The target is a protein from Acidobacteriota that contains a dinitrogenase iron-molybdenum cofactor biosynthesis domain, and the sequence used here may be just one domain of it. Its binding site runs along an exposed β-strand and takes in the neighbouring strands, loops and the start of a helix. The binder is a nanobody (VHH) of 115 residues, numbered sequentially rather than by an antibody scheme. All structures and effects on binding described here are computed, and none has been checked by experiment.

Target sequence: MKRIAIPLVGGKFSEHFGGAEQFALVAVDETTKKPTSIEVTAAPPHARGAFPAWLRERRVDAVIVGGIGGRASSMFSAYGIDVVTGVAGGDPAVLATAYVAGELSSRGSRCEGGHLHDCDHHEHP

Starting nanobody: QVQLQESGGGLVQAGGSLRLSCAASGSSVSTNIVTWYRQAPGKQREWVATMFSGGSKVYASSVEGRFTLSRDNAKNTVYLQMNSLKPEDTAVYYCNLVAGSKQYWGQGTQVTVSS

Here is the predicted structure of the unmutated complex.
């Protein structure tokens, strides 16, 4: 089972991680690729490092965002929490399910093999 | 003050239907996230379905295809239509609303499905 966090503002996907008012915490069965639970809860008070630390305490395996600051990204890396960036939007359950299935891509392009690195650049044919 | 009132529970035979209502005051169902949970005697509370503020709906696999969420913004109410009810659906059903940094719960409505 994977636990996926999606930041929200006004009950909708928030493209900016640091601006989240709530998080959808979606548990997805890795075999069936279906949600087993959804918890929507208020984000903690804004403070340096608060969001990544709070999500680690909740055993989050991955976070899906549009954009994220370098400090938060480094903290997630140090915690072993995967970060999917460049996502433009979507329902939290759809995004979390796509992530577990290996089908989530960065904004504007899809990386080969489903990973986020290098997909937005270059181009060389 | 945000308050939630569930209603529509009752006794029904297996295969029957009920519609639960979650009427909210002090906060809008159209701009917040509303979730139904249920708790059977001796069991932990179980997620049933969530309606996001944009109207998107997600269901637990145990109820998908049988339960349907809907919303009446003018009445500030979220509905859970429960069809093809089974004895294992017997539980107290709770409505939860998340607004900003707070969660709100109703008192629950009993659903009993007899064989």
């Amino acid at each position: 089972m994977k636990r996926i966090a999606i930041p929200l503002v006004g009950g909708k996907f928030s493209e900016h991680f640091g601006g989240a008012e709530q998080f959808a915490l979606v548990a997805v069965d890795e075999t069936t690729k279906k949600p087993t639970s959804i918890e929507v809860t208020a984000a903690p008070p804004h403070a340096r490092g608060a969001f990544p630390a709070w999500l680690r305490e909740r055993r989050v395996d991955a976070v899906i965002v549009g954009g994220i600051g370098g400090r938060a990204s480094s903290m997630f890396s140090a915690y072993g929490i995967d970060v999917v960036t460049g996502v433009a939007g979507g329902d939290p359950a759809v995004l979390a399910t796509a992530y577990v299935a290996g089908e989530l891509s960065s904004r504007g392009s899809r990386c080969e093999g489903g990973h986020l690195h290098d997909c937005d650049h270059h181009e060389h044919p | 003050q945000v308050q939630l009132q569930e209603s529509g529970g009752g006794l029904v035979q297996a295969g029957g239907s009920l519609r639960l209502s979650c009427a909210a005051s002090g906060s809008s169902v159209s701009t917040n996230i509303v979730t139904w949970y249920r708790q059977a005697p001796g069991k932990q509370r179980e997620w049933v379905a969530t309606m996001f503020s944009g109207g998107s709906k997600v269901y637990a696999s145990s109820v998908e295809g049988r339960f349907t969420l809907s919303r009446d913004n003018a009445k500030n109410t979220v509905y859970l239509q429960m069809n093809s009810l089974k004895p294992e659906d017997t539980a107290v059903y709770y409505c939860n609303l998340v607004a900003g940094s707070k969660q709100y719960w109703g008192q629950g409505t009993q659903v009993t499905v007899s064989s």

In the starting model, the nanobody's framework residue Trp47 lies along the target from Pro35 to Ile38. In CDR1, Ile33 rests against target Gly11 and Val40. In CDR2, Phe52 and Val58 share target Ile38 and also reach Pro92 and Ala93, respectively, while Ser53 hydrogen-bonds to the backbone of target Gly10 and Ser56 to Asp91. In CDR3, Val98 sits against target Gln22 and Val40. Each mutant is made from the best design so far and compared with it.

The S101R mutant is a better predicted binder than the starting nanobody. Ser101, in CDR3, only grazes target Ala42, whereas arginine hydrogen-bonds to the target backbone at Ala43 and Pro44. The longer side chain probably helps by reaching a loop that serine falls short of. Framework Tyr37 also gains a hydrogen bond to the backbone of target Ile38. Arg101 is carried forward.

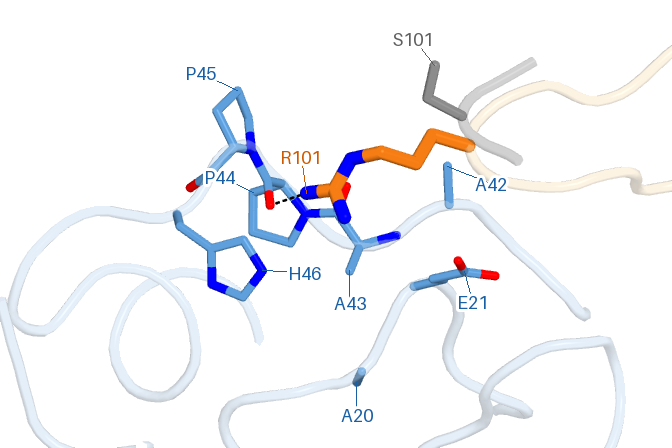
S101R beside target Ala42, Ala43 and Pro44, with the old side chain in gray, the new one in orange and target residues in blue. In every panel, a dashed line is a polar contact in that particular model; the text counts only contacts that most of the models share.

With I33R/S56E, predicted affinity is far lower. The nanobody cannot be placed reliably on the target, so there are no new contacts to interpret. Arginine brings bulk and charge to the nonpolar spot by target Val40, and glutamate puts a negative charge where serine bonded to the likewise negative Asp91. Either could be responsible, and neither is kept.

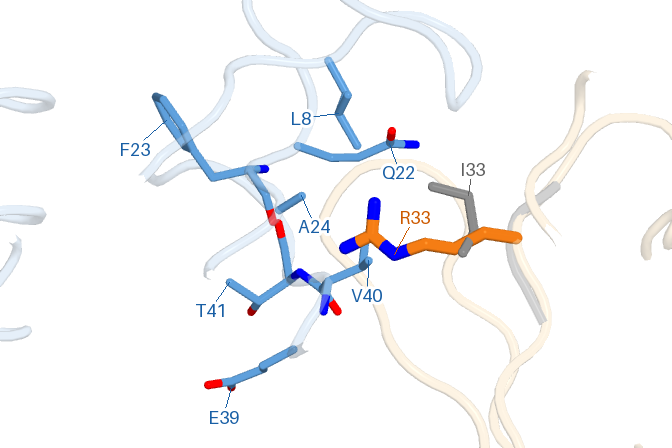
I33R near target Leu8, Gln22 and Val40, with the mutant laid onto the earlier design's pose.

I33G/G54R comes out behind in the prediction. Without a side chain, position 33 loses its contact with target Gly11 and Val40. Arg54, in CDR2, finds no lasting partner, just like the glycine before it. Lost nonpolar packing is a plausible cause, although the pairing leaves the role of each replacement open.

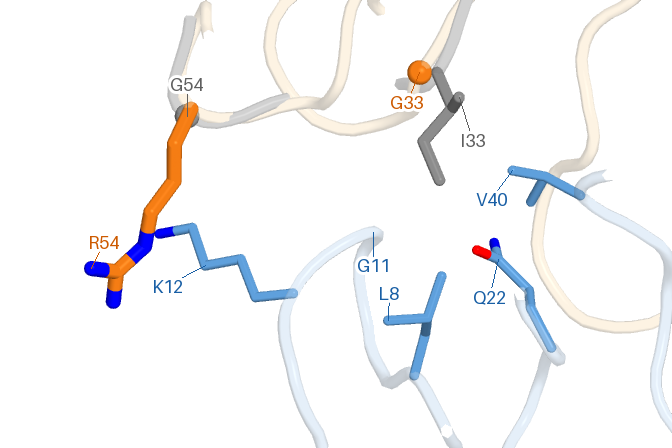
I33G/G54R with target Gly11, Lys12 and Val40.

Computed binding goes down with R101P. Proline cannot donate the hydrogen bonds that arginine makes to the backbone of target Ala43 and Pro44, and it only brushes Ala42. The nanobody's Val98 also loses touch with target Gln22, which suggests that the rigid ring disturbs CDR3 besides shortening its reach. Arg101 stays.

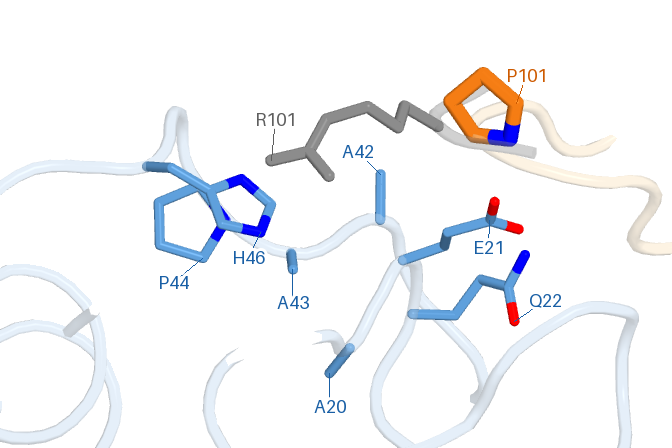
R101P with target Gln22, Ala42, Ala43 and Pro44.

F52R is a much poorer predicted binder. Phe52 covers the nonpolar side chains of target Ile38 and Pro92, and with arginine in its place the model gives no dependable arrangement of the complex. The likely reason is that a flexible, charged side chain is a poor substitute for an aromatic ring on this hydrophobic patch.

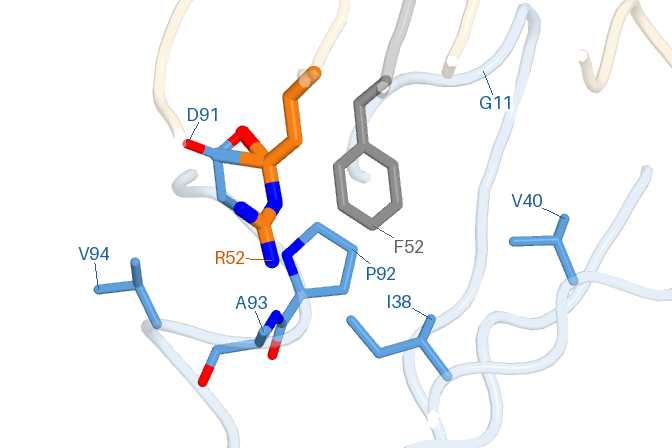
F52R with target Ile38, Asp91 and Pro92.

The modelled interface improves with V58Y. Tyrosine keeps valine's contacts with target Ile38 and Ala93 and extends to Asp91, which it both touches and hydrogen-bonds. A ring tipped with a hydroxyl seems well matched to a nonpolar surface with an acid at its edge. Elsewhere, the nanobody's Thr50 comes against target Ile38, while Tyr37 gives up its bond to that residue's backbone. Tyr58 joins Arg101 in the best design so far.

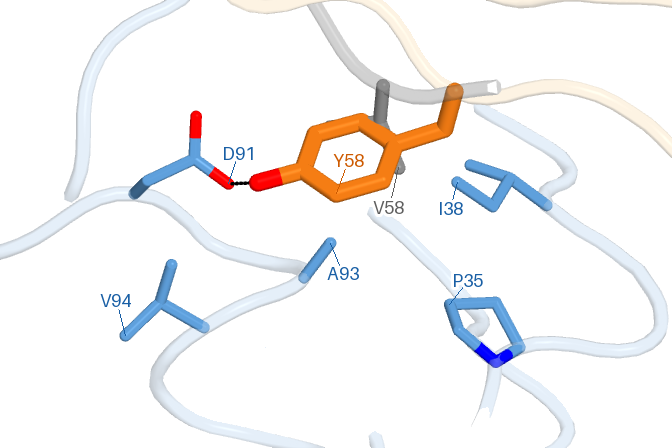
V58Y with target Ile38, Asp91 and Ala93.

Y58N sends computed binding sharply down. Asparagine still touches target Ile38 but reaches neither Asp91 nor Ala93, so polarity without the ring's length and surface appears inadequate. The effects spread: Phe52 picks up target Ala24, while in CDR3 Val98 loses a contact with target Thr41 and Gln103 loses a hydrogen bond to it. Tyr58 is retained.

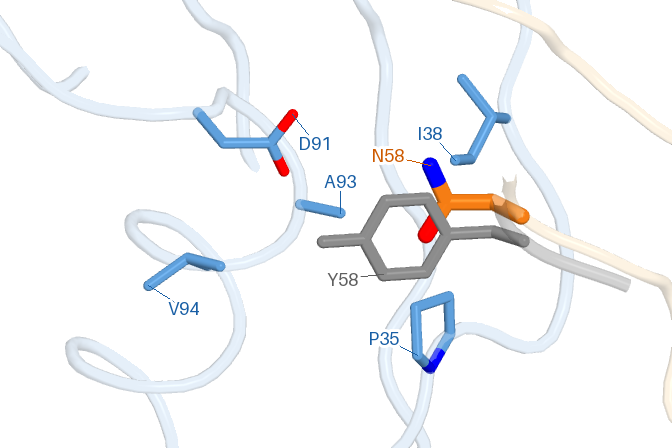
Y58N with target Ile38, Asp91 and Ala93.

For S53Y, predicted affinity is much lower. In the best design so far, Ser53 hydrogen-bonds to the backbone of target Gly11. Tyrosine lies against Gly11 and Lys12 but does not make that bond. Its hydroxyl is presumably held too far out to serve a loop that sits so close to CDR2.

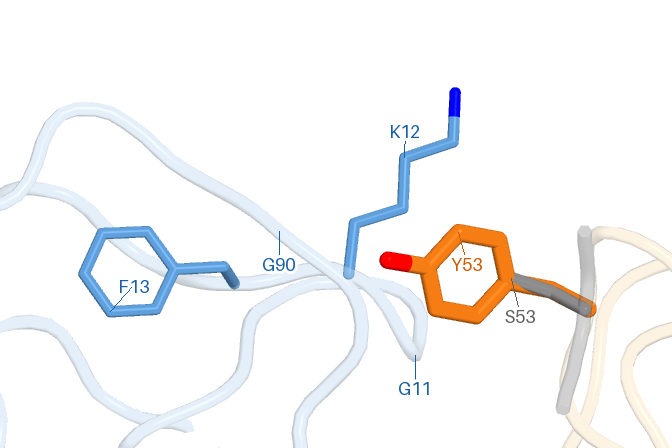
S53Y with target Gly11 and Lys12.

I33V comes out ahead in the prediction. Valine meets the same target residues as isoleucine, Gly11 and Val40, and Ser53 regains a hydrogen bond to the backbone of target Gly10. Removing one methyl group may let the target loop settle closer while preserving the nonpolar contact. Val33 is carried forward.

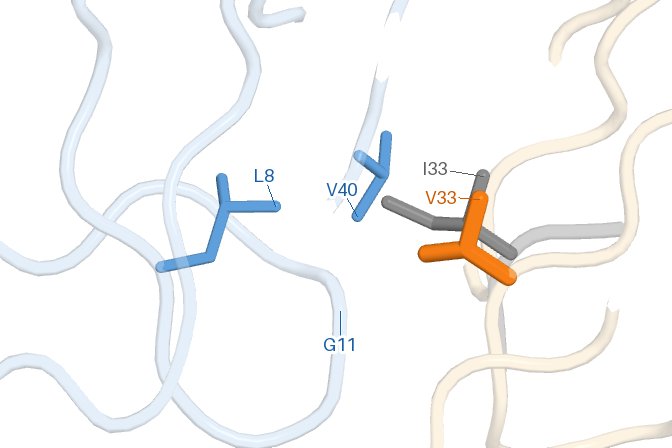
I33V with target Leu8, Gly11 and Val40.

Computed binding goes up with G54L/Q103E. Gly54 hardly reaches target Lys12, while leucine rests against it, probably using the hydrocarbon part of the lysine side chain. In CDR3, Glu103 keeps glutamine's hydrogen bond to target Thr41, sits more closely against that residue and adds a bond to the backbone of Ala42, whose NH suits a carboxylate. Both positions gain contacts, so the credit cannot be assigned to one. Both replacements enter the best design so far.

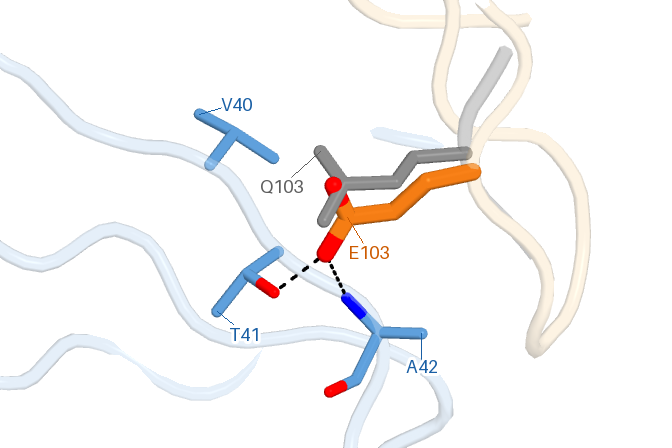
Q103E with target Val40, Thr41 and Ala42.

The modelled interface deteriorates badly with S56G/R101L. Glycine has no hydroxyl to bond with target Asp91 and keeps only a faint contact there. Arg101 by now lies against target Glu21 and bonds to the backbone of Pro44, and leucine preserves only the Glu21 contact. Polar interactions thus disappear from CDR2 and CDR3 together, and this mutant cannot say which loss matters more.

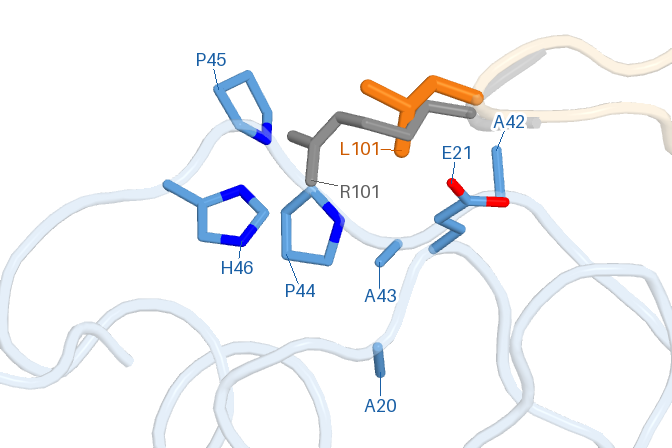
R101L with target Glu21, Ala43 and Pro44.

V98Q falls far behind in the prediction. Valine nestles against target Gln22, Val40 and Thr41. Glutamine still touches Val40 and bonds to its backbone, and its own backbone bonds to Gln22. However, it leaves Thr41, and the nanobody's Glu103 loses its hold on target Thr41 and Ala42. The longer, polar side chain seems to unsettle CDR3 at a cost that the new hydrogen bonds do not repay.

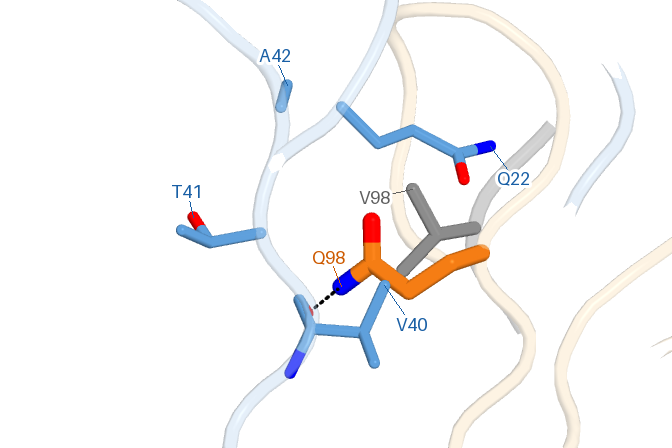
V98Q with target Gln22, Val40 and Thr41.

R101K leaves predicted affinity about the same. Lysine lies against target Glu21 as arginine does, and it trades the bond to the Pro44 backbone for one to His46. A long, positively charged side chain can apparently find different partners in this loop to similar effect. With no clear gain, Arg101 stays.

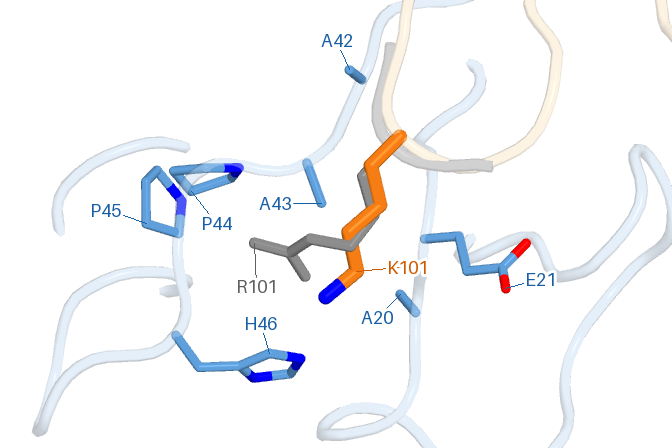
R101K with target Glu21, Pro44 and His46.

R101Y also comes out roughly level in the prediction. Tyrosine keeps the contact with target Glu21 but has neither the positive charge nor the bond to Pro44, so neither looks essential when a large side chain fills the position. Leucine kept the same contact in S56G/R101L, which casts suspicion on the loss of Ser56 in that mutant without proving it. Arginine is again retained.

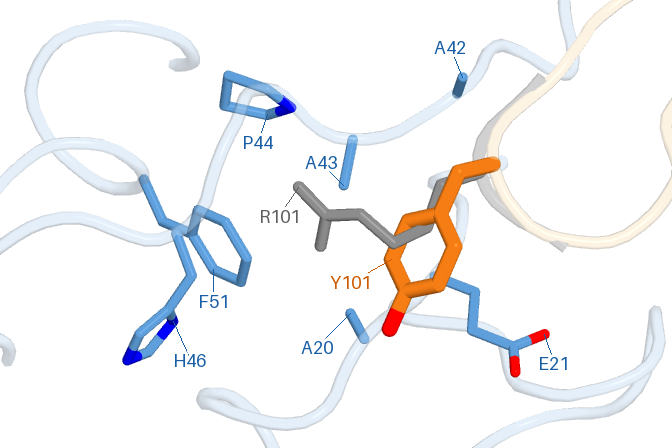
R101Y with target Glu21, Pro44 and His46.

R101P/E103Q is a far poorer predicted binder. Proline makes only glancing contact with target Glu21 and Ala42 and has no bond to Pro44. Gln103 still hydrogen-bonds to target Thr41 but loses the close fit against it and the bond to the Ala42 backbone. Proline alone was unfavorable in an earlier design, so it probably contributes here, and the return to glutamine may add to the cost.

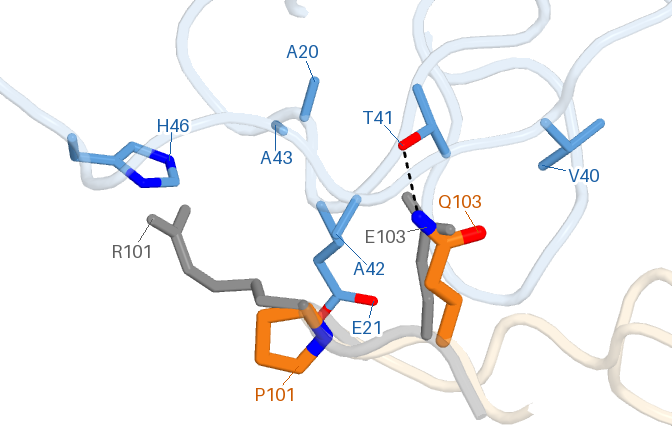
R101P/E103Q with target Glu21, Thr41 and Ala42.

With L54T, the modelled interface deteriorates. Both side chains touch target Lys12, so the contacts alone do not explain the difference. Leucine's larger nonpolar surface may cover the lysine better. The result suggests that Leu54 had a share in the gain from G54L/Q103E, and it is kept.

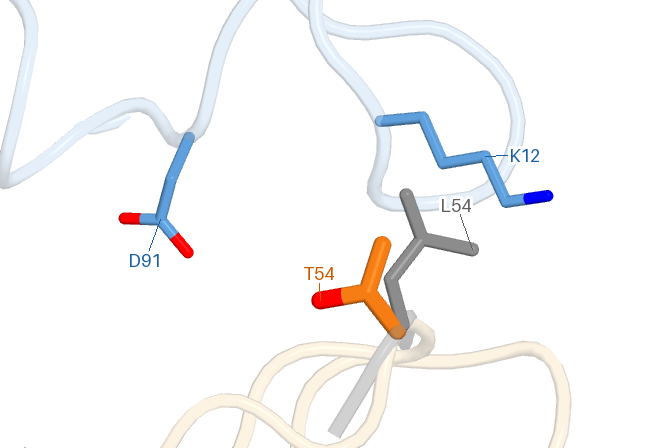
L54T with target Lys12 and Asp91.

Computed binding drops steeply with S53E. Glutamate reaches target Lys12, an apparently attractive pairing of charges, but it merely lies against the lysine and forfeits serine's hydrogen bond to the Gly11 backbone. Together with S53Y, this implies that the position needs a small side chain able to bond at short range.

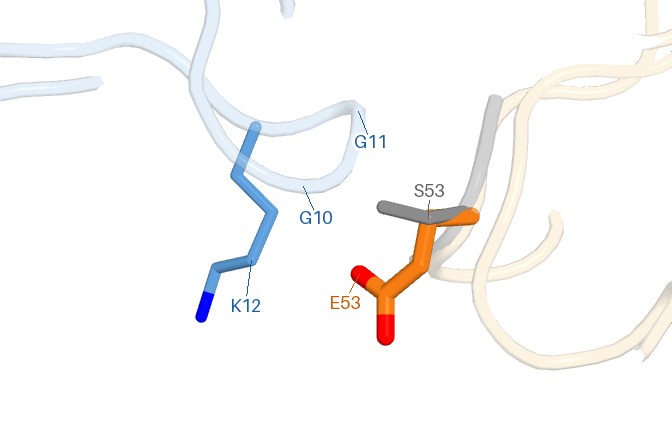
S53E with target Gly10, Gly11 and Lys12.

E103D makes little difference to predicted affinity. Aspartate reproduces glutamate's contacts, fitting against target Thr41 and hydrogen-bonding to it and to the backbone of Ala42. The carboxylate seems to matter more than the length of the chain that carries it. Glu103 remains.

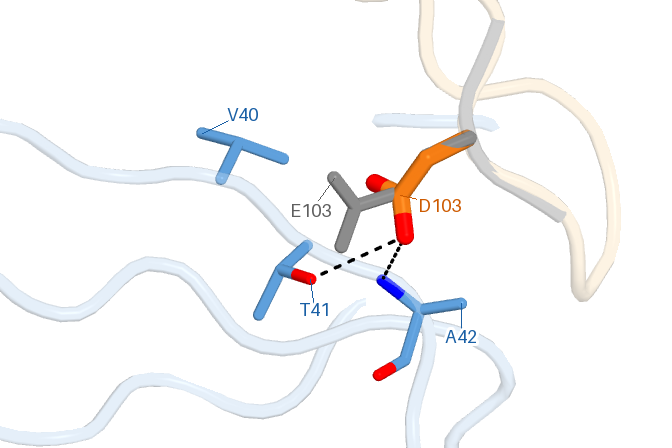
E103D with target Val40, Thr41 and Ala42.

The best design overall is the one reached with G54L/Q103E, which differs from the start by I33V/G54L/V58Y/S101R/Q103E. It is a far better predicted binder than the starting nanobody, and its interface is modelled with confidence.

Final nanobody: QVQLQESGGGLVQAGGSLRLSCAASGSSVSTNVVTWYRQAPGKQREWVATMFSLGSKYYASSVEGRFTLSRDNAKNTVYLQMNSLKPEDTAVYYCNLVAGRKEYWGQGTQVTVSS

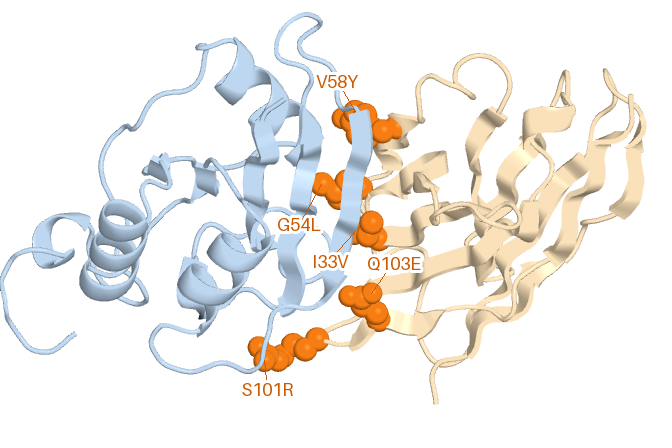
The whole final complex, with the target in pale blue, the nanobody in pale orange and the side chains that differ from the start as orange spheres.

On this target, the predictions favor nonpolar cover over Ile38 and Val40, bordered by well-placed hydrogen bonds. The nanobody's Trp47, Thr50, Phe52 and Tyr58 gather around target Ile38. Aromatic rings are preferred at 52 and 58, with the tyrosine also bonding to target Asp91, while Trp47 and Thr50 were never varied. Target Val40 is best met by compact hydrophobic side chains, valine at both 33 and 98. At the edges, the models favor a small serine at 53 for the backbone of target Gly11 and leucine at 54 against Lys12. Ser56 bonds to target Asp91 and looks worth keeping, although it was only replaced in combination.

In CDR3, the backbone of Gly100 bonds to target Gln22, and either glutamate or aspartate at 103 serves Thr41 and the Ala42 backbone. Position 101, beside target Glu21, is the most tolerant, with arginine, lysine and tyrosine faring alike. The predictions argue against arginine at 52, large side chains at 53, threonine at 54, a short polar residue at 58, glutamine at 98 and proline at 101. Evidence against glycine or arginine at 33, arginine at 54, and glycine or glutamate at 56 is less direct, since it comes only from paired replacements.